Mutating an antibody Fv against a DUF6504 protein

The binder covers a largely polar surface of a DUF6504 domain-containing protein from Streptosporangiaceae, made up of an acidic loop and nearby strands and turns. Every structure and binding outcome here is computed, and none is measured.

Target: MRRYDEPATVHTDDNEQPTRFTAWGRDYAIAEILGPHWEEVLPWWTGEHAGQSLEERTVRHYRVRANGRQKSAVVELVQTGEEWRVVAVED

Starting binder: VH: QVQLVQSGAEVKKPGASVKVSCKASGYNSDIGRIHWVRQAPGQGLEWMGRILSFGGLTKYAPRLQDRVTMTRDTSTSTVYMELSSLRSEDTAVYYCARGYHSPMAYWGQGTTVTVSS VL: DVVMTQSPLSLPVTLGQPASISCKSSQSVEDSLGTIYLNWFQQRPGQSPRRLIYEGSNRASGVPDRFSGSGSGTDFTLKISRVEAEDVGVYYCMQNRTDLLTFGQGTRLEIK

Modelled complex:
């Protein structure tokens, strides 16, 4: 497993499930969302998050199977507000 | 099946506000993006904006951004659209809509808002 | 903003004959993976809109197979192979490629 902090552009369906993303300048299709997403709330007392609303501090995690042209990988996507990041790749 | 049931018709004076509700029920009613679309008499469909279940995050059409507010109450599976500073051109039928696989598969019955003196 | 332009705006058709409605977007509604973010809706008189077609060509559940969607990039078409009386209404295209969803101005289908 490799860890990242890579900005991503993510398209979601009307059930708010991610369907594709762009990261590292490349497009990936999401073939499957692996299990339920989970949420966490970032600390309000740190300088990074002081003054942020609950919405701005809530982080939603998705574990997905992403398909490139030739192979797939399991990727963890994280949503905070309107922003998304790739935080892990398992393959 | 998802059902979307909207609040009843409203008659308002110019300058007032209106708040329309949209309650989701049925299969998977607590999840998903809700869109609001309006239709003035004899006119086409105008997308007003959407609200997510995640964090209540909103996106509004630029022409309405200063006057529209969308909120949700997760405990009742209800979404609200409020339009302020009403004008006669805001007379329309207001719809909520929800997708499943792709957008706007399910539509509410519509709420008529009439703005007149 | 993505502008969606429909033609014709009014479409009188004889029962049993085909109908064709064009929708053109001001920018591509097809992404680099080939996904098409173009949808078609039908609104019968006095009713809420009903989804007919999503992703350019997929019929929604319960939509008869006489309805078909085609096209790519910026140019899309809705076809009705044999118009029936129940098809009277207004037809809208809509794009959802961007976060600011936009509808075409509508095409009113009438039986002449």
């Amino acid at each position: 497993m490799r860890r990242y902090d890579e900005p991503a552009t993510v398209h979601t369906d009307d059930n708010e499930q991610p369907t594709r993303f762009t990261a590292w300048g490349r497009d990936y299709a999401i073939a499957e969302i692996l299990g339920p997403h989970w949420e966490e709330v970032l600390p309000w007392w740190t300088g990074e998050h002081a003054g942020q609303s609950l919405e701005e501090r809530t982080v939603r995690h998705y574990r997905v199977r992403a398909n490139g042209r030739q192979k797939s990988a399991v990727v963890e996507l994280v949503q905070t507000g309107e922003e998304w990041r790739v935080v892990a790749v398992e393959d | 099946q998802v059902q979307l049931v909207q609040s009843g018709a409203e008659v308002k004076k110019p300058g007032a506000s209106v708040k329309v509700s949209c309650k989701a029920s049925g299969y998977n009613s607590d999840i998903g993006r809700i869109h609001w679309v309006r239709q003035a008499p004899g006119q086409g469909l105008e997308w007003m904006g959407r609200i997510l279940s995640f964090g209540g995050l909103t996106k509004y059409a630029p022409r309405l951004q200063d006057r529209v507010t969308m909120t949700r109450d997760t405990s009742t599976s209800t979404v609200y659209m409020e339009l302020s500073s009403l004008r006669s051109e805001d007379t329309a039928v207001y719809y909520c809509a929800r997708g499943y696989h792709s957008p706007m598969a399910y539509w509410g019955q519509g709420t008529t808002v009439t703005v007149s003196s | 903003d993505v502008v969606m332009t429909q033609s014709p705006l009014s479409l009188p058709v004889t029962l049993g004959q085909p109908a064709s409605i064009s929708c053109k977007s001001s920018q591509s509604v097809e992404d680099s993976l080939g996904t098409i973010y173009l949808n078609w809706f039908q609104q019968r008189p006095g009713q809420s809109p009903r989804r007919l077609i999503y992703e350019g060509s997929n019929r929604a559940s319960g939509v008869p197979d006489r309805f078909s969607g085609s096209g790519s990039g910026t140019d899309f078409t809705l076809k009705i192979s044999r118009v029936e009386a129940e098809d009277v209404g207004v037809y809208y295209c809509m794009q959802n490629r961007t976060d600011l969803l936009t509808f075409g101005q509508g095409t009113r289908l009438e039986i002449k």

HC and LC mark the binder's heavy and light chains, each numbered sequentially rather than by an antibody scheme. The parent is the best design so far.

Q: Does HC p.Gly32Ser/p.Phe54His hurt predicted binding?

A: Yes, it does. In the parent, HC Gly32 in CDR-H1 grazes the acidic loop. HC Phe54 in CDR-H2 rests against target Arg60 and Gln79, with its backbone hydrogen-bonded to target Glu16. The mutant cannot be placed reliably, so neither mutation can be singled out.

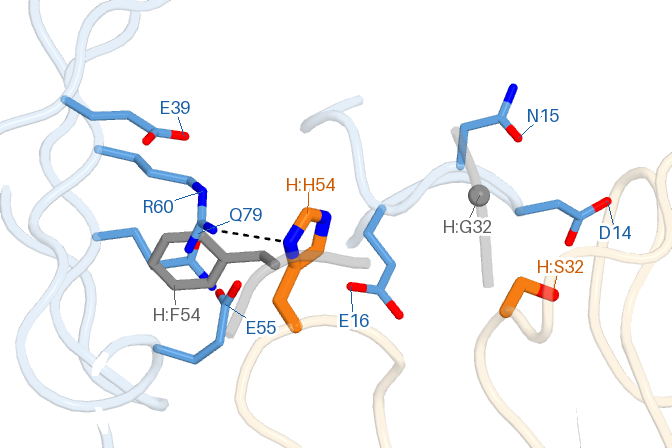
HC p.Gly32Ser/p.Phe54His near target Asp14, Glu16, Arg60 and Gln79, with old side chains gray, new ones orange and target residues blue. Each close-up shows one of several predicted models, with close polar atoms joined by dashes; the discussion ignores those that don't recur across predictions.

Q: Is HC p.His35Tyr favourable or unfavourable for modelled binding?

A: Unfavourable. HC His35 in CDR-H1 hydrogen-bonds to target Asp14. The larger tyrosine may not fit there, though there is no dependable mutant structure to confirm this.

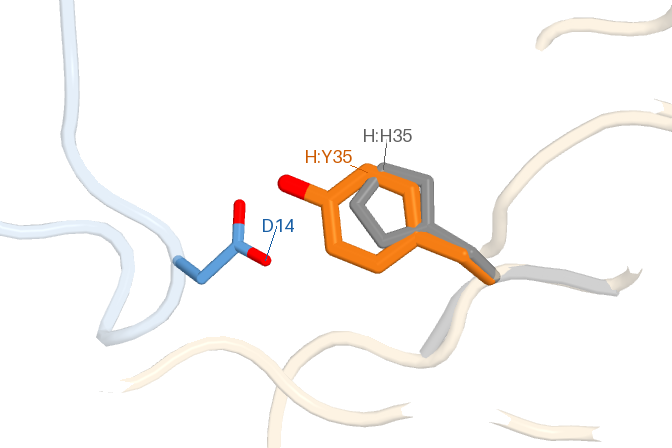
HC p.His35Tyr, laid onto the parent's pose, near target Asp14.

Q: Does LC p.Ser32Met lose or gain predicted affinity?

A: It loses affinity in the model. LC Ser32 in CDR-L1 hydrogen-bonds to target Asp27. The mutant's placement is uncertain, but a long nonpolar side chain is probably a poor substitute for a hydroxyl beside a carboxylate.

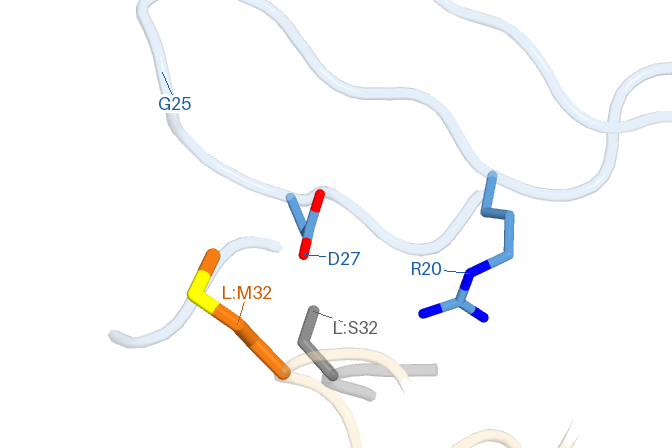
LC p.Ser32Met near target Arg20 and Asp27.

Q: Is LC p.Arg97Tyr expected to bind better than the parent?

A: Yes, and it becomes the parent. LC Arg97 in CDR-L3 has no stable contact, while the tyrosine brushes target His11 and LC Tyr37 stops packing on that histidine. These contacts do not explain the gain.

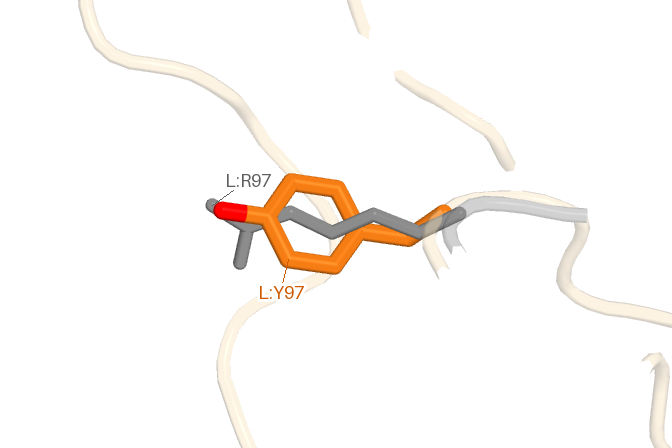
LC p.Arg97Tyr, with no target residue close enough to draw.

Q: Does HC p.Gly32Lys/LC p.Thr35Tyr hurt computed binding?

A: No, it helps, and both mutations are carried forward. Where glycine only skims the acidic loop, HC Lys32 hydrogen-bonds to target Asn15. In CDR-L1, LC Tyr35 lies against target Arg20, whereas threonine has no steady partner. A positive charge plausibly suits the loop, and an aromatic ring suits arginine's flat end, but their contributions cannot be separated.

The grip on the loop also shifts. Target Asp14 loses its salt bridge to HC Arg33 and its hydrogen bond to HC His35, but gains a bond to the backbone of HC His101. HC Arg33 now bonds to the backbone of target Asp13.

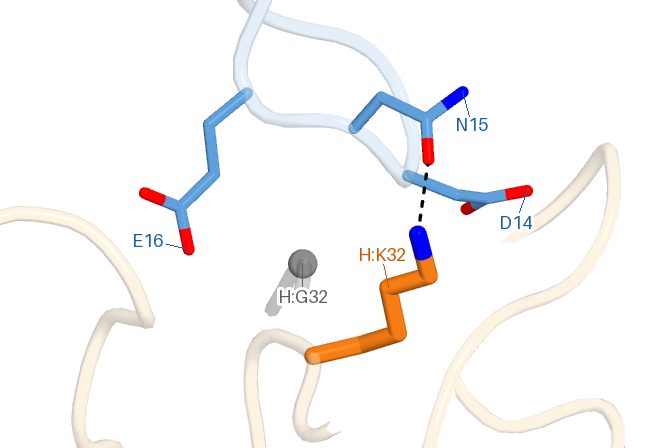
HC p.Gly32Lys near target Asp14, Asn15 and Glu16.

Q: Is HC p.Gly55Leu/p.Tyr100Leu favourable or unfavourable for predicted binding?

A: Unfavourable. HC Gly55 in CDR-H2 only grazes target Glu55, while leucine packs against target Arg60 and bonds through its backbone to target Glu16. However, HC Leu52 comes off target Glu16, HC Phe54 off target Thr58, and HC Arg33 off target Asp13, which may outweigh the additions. HC position 100 in CDR-H3 lightly touches target Asp14 either way, but could share the blame.

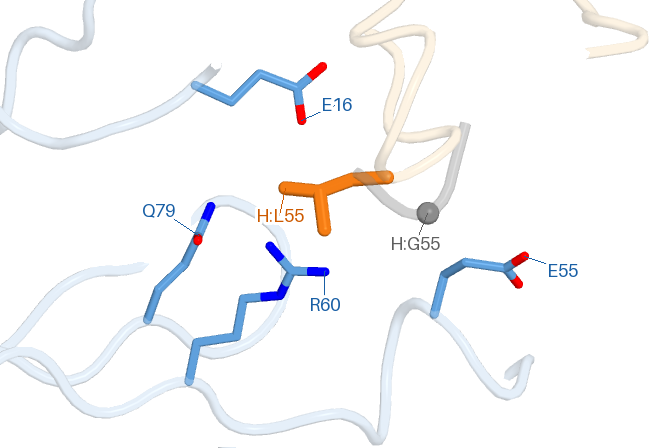
HC p.Gly55Leu near target Glu16, Glu55 and Arg60.

Q: Does HC p.His101Asn/p.Met104Ile lose or gain modelled affinity?

A: It is predicted to gain, and this design becomes the parent. Both positions lie in CDR-H3. HC Asn101 keeps the histidine's backbone hydrogen bond to target Asp14, and neither side chain at HC 104 holds a lasting contact. The contacts leave the improvement unexplained.

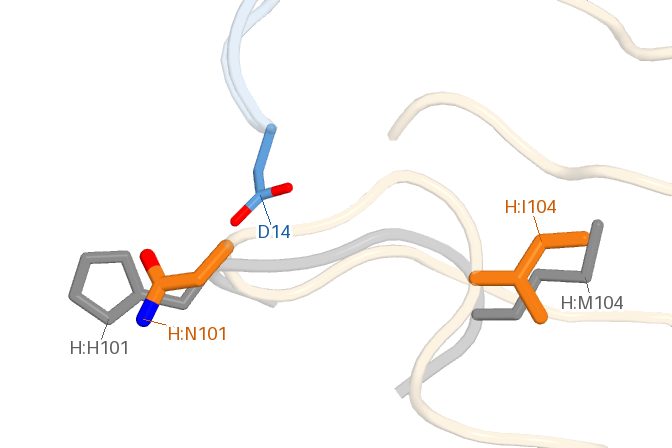
HC p.His101Asn/p.Met104Ile near target Asp14.

Q: Is HC p.Phe54Tyr/p.Leu57Lys a better predicted binder than the parent?

A: No, it is far poorer. HC Phe54 lies across target Thr58, Arg60 and Gln79. Tyrosine gives up that patch and the backbone bond to target Glu16, against which it now merely rests. HC Lys57 keeps leucine's packing on target Glu55 and Gly81 and adds a bond to the latter's backbone, but brings positive charge near target Arg60. Both the lost ring packing and repulsion may contribute.

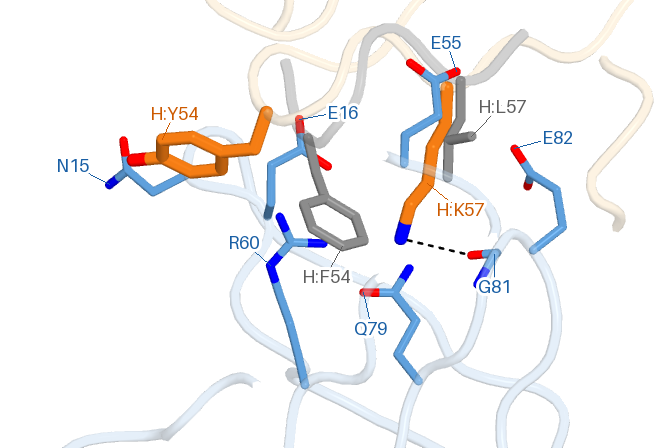
HC p.Phe54Tyr/p.Leu57Lys near target Glu16, Glu55, Arg60 and Gly81.

Q: Does HC p.Gly55Asn hurt modelled binding?

A: Yes. Asparagine contacts target Glu55 more fully than glycine does, but HC Phe54 again leaves target Thr58. This single mutation suggests that a side chain here disturbs the neighbouring ring.

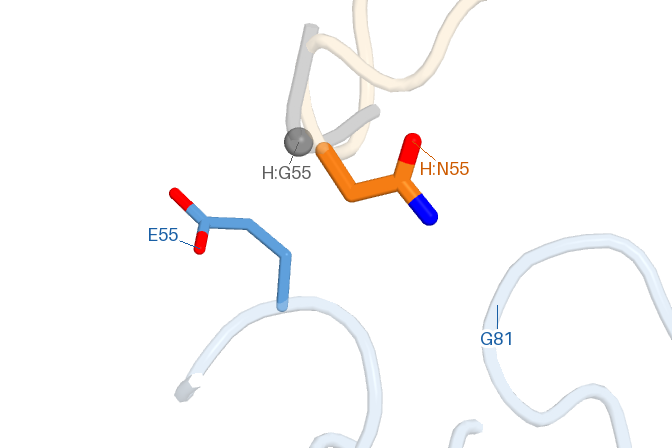
HC p.Gly55Asn near target Glu55 and Gly81.

Q: Is HC p.Arg33Asn/LC p.Tyr35Gln favourable or unfavourable for computed binding?

A: Strongly unfavourable. HC Arg33 hydrogen-bonds to target Thr12 and the Asp13 backbone, while LC Tyr35 covers target Arg20. No trustworthy mutant complex emerges, so asparagine's shorter reach and the missing ring are only possible causes.

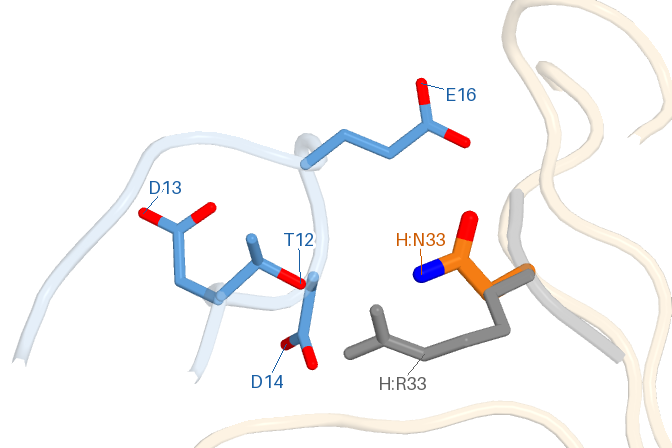
HC p.Arg33Asn near target Thr12, Asp13 and Asp14.

Q: Does HC p.Phe54Gln/LC p.Asp31Arg lose or gain predicted affinity?

A: It loses a great deal. The mutations remove the HC Phe54 ring and the salt bridge from LC Asp31 in CDR-L1 to target Arg20, which an arginine could repel. The mutant's position is unresolved, so either change may be responsible.

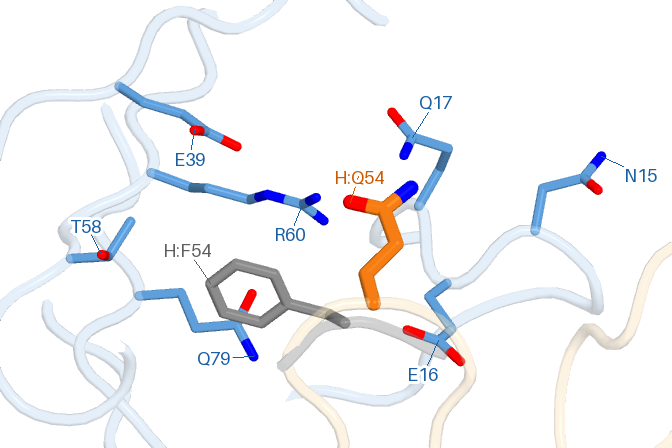
HC p.Phe54Gln, laid onto the parent's pose, near target Thr58, Arg60 and Gln79.

Q: Is HC p.Asn101Asp/LC p.Asp31Ser expected to bind better than the parent?

A: No, worse. HC Asp101 loses the backbone bond to target Asp14, perhaps because the acids repel. LC Ser31 removes a like charge beside target Asp27 but forfeits the salt bridge to target Arg20. New contacts from LC Tyr35 and Tyr37 to that arginine, and from LC Ser32 to target Arg69, apparently do not compensate.

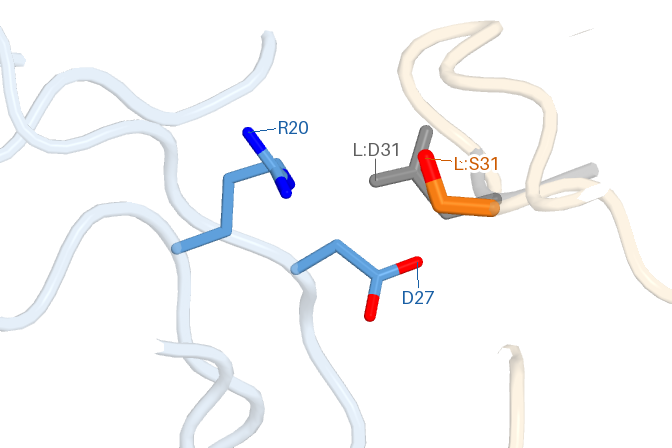
LC p.Asp31Ser near target Arg20 and Asp27.

Q: Does HC p.Gly99Asp/LC p.Asp31Leu hurt predicted binding?

A: Yes, severely. HC Gly99 in CDR-H3 just reaches target Asp14, so aspartate could put acid beside acid. LC Leu31 cannot form the salt bridge to target Arg20. Without a reliable pose, both explanations remain inferences.

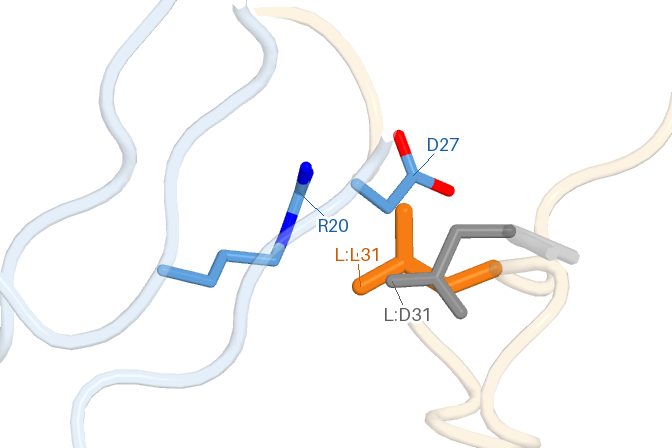
LC p.Asp31Leu near target Arg20 and Asp27.

Q: Is HC p.Gly55Arg favourable or unfavourable for modelled binding?

A: Unfavourable. Unlike glycine, arginine forms a salt bridge with target Glu55 and a hydrogen bond to target Gln79, but it also approaches the positive target Arg60. HC Ser53 loses its backbone bond to target Glu16, and HC Phe54 leaves target Thr58 and Arg60. Leucine, asparagine and arginine here all coincide with lost Thr58 packing, suggesting that glycine lets the ring settle.

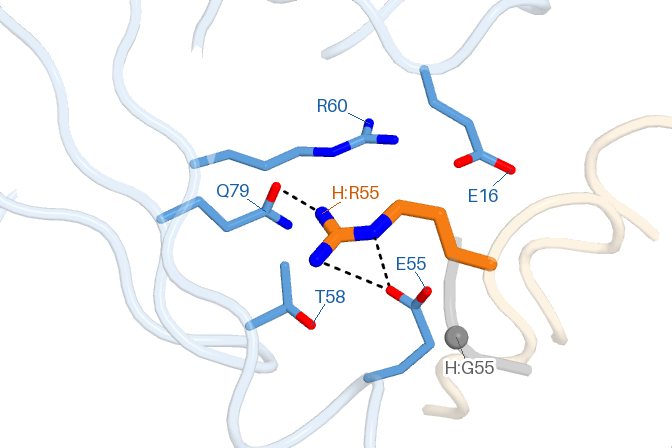
HC p.Gly55Arg near target Glu55, Thr58, Arg60 and Gln79.

Q: Does HC p.Ser53Ala/LC p.Tyr97Phe lose or gain computed affinity?

A: Neither; it is about level, and the parent stays. HC position 53 still bonds to target Glu16, and LC position 97 to target His11. Both use the binder's backbone, which probably makes the hydroxyls dispensable.

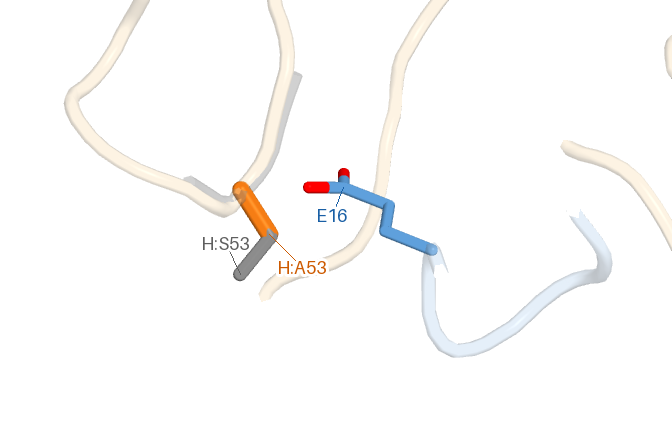
HC p.Ser53Ala near target Glu16.

Q: Is HC p.Lys32Arg/LC p.Tyr37Leu a better predicted binder than the parent?

A: No, it is much poorer. Arginine keeps the charge of HC Lys32 but may not reproduce its bond to target Asn15. In this parent, LC Tyr37 in CDR-L1 rests on target His11 and hydrogen-bonds to target Arg20, and leucine has neither its ring nor its hydroxyl. The mutant has no convincing placement, leaving the cause open.

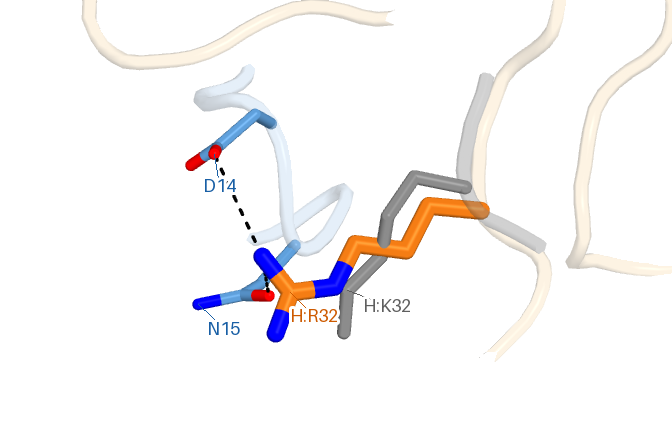
HC p.Lys32Arg near target Asp14 and Asn15.

The best design overall carries HC p.Gly32Lys/p.His101Asn/p.Met104Ile and LC p.Thr35Tyr/p.Arg97Tyr. It is predicted to bind far better than the start, with a confidently modelled interface.

Its sequence: VH: QVQLVQSGAEVKKPGASVKVSCKASGYNSDIKRIHWVRQAPGQGLEWMGRILSFGGLTKYAPRLQDRVTMTRDTSTSTVYMELSSLRSEDTAVYYCARGYNSPIAYWGQGTTVTVSS VL: DVVMTQSPLSLPVTLGQPASISCKSSQSVEDSLGYIYLNWFQQRPGQSPRRLIYEGSNRASGVPDRFSGSGSGTDFTLKISRVEAEDVGVYYCMQNYTDLLTFGQGTRLEIK

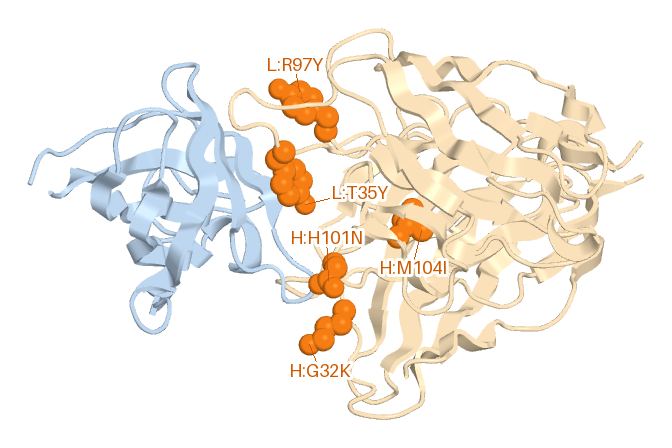
The whole final complex, with the target pale blue, the binder pale orange and side chains that differ from the start as orange spheres.

At the target's acidic loop, the predictions favour long, positive hydrogen-bond donors at HC 32 and 33, with the backbone of HC 100 and 101 holding target Asp14. Over target Thr58, Arg60 and Gln79, they favour HC Phe54, with glycine at HC 55 and leucines at HC 52 and 57. Around target Arg20, they favour acidic LC Asp31 and aromatic LC Tyr35 and Tyr37, with small, polar LC Ser32 facing target Asp27. At LC 97, either tyrosine or phenylalanine appears to serve.

The predictions argue against enlarging HC Gly55, tyrosine at HC 35 and methionine at LC 32. Less directly, because the mutations come in pairs, they also discourage acids near target Asp14, positive charge at HC 57, polar replacements for HC Phe54 and removal of the salt bridge to target Arg20.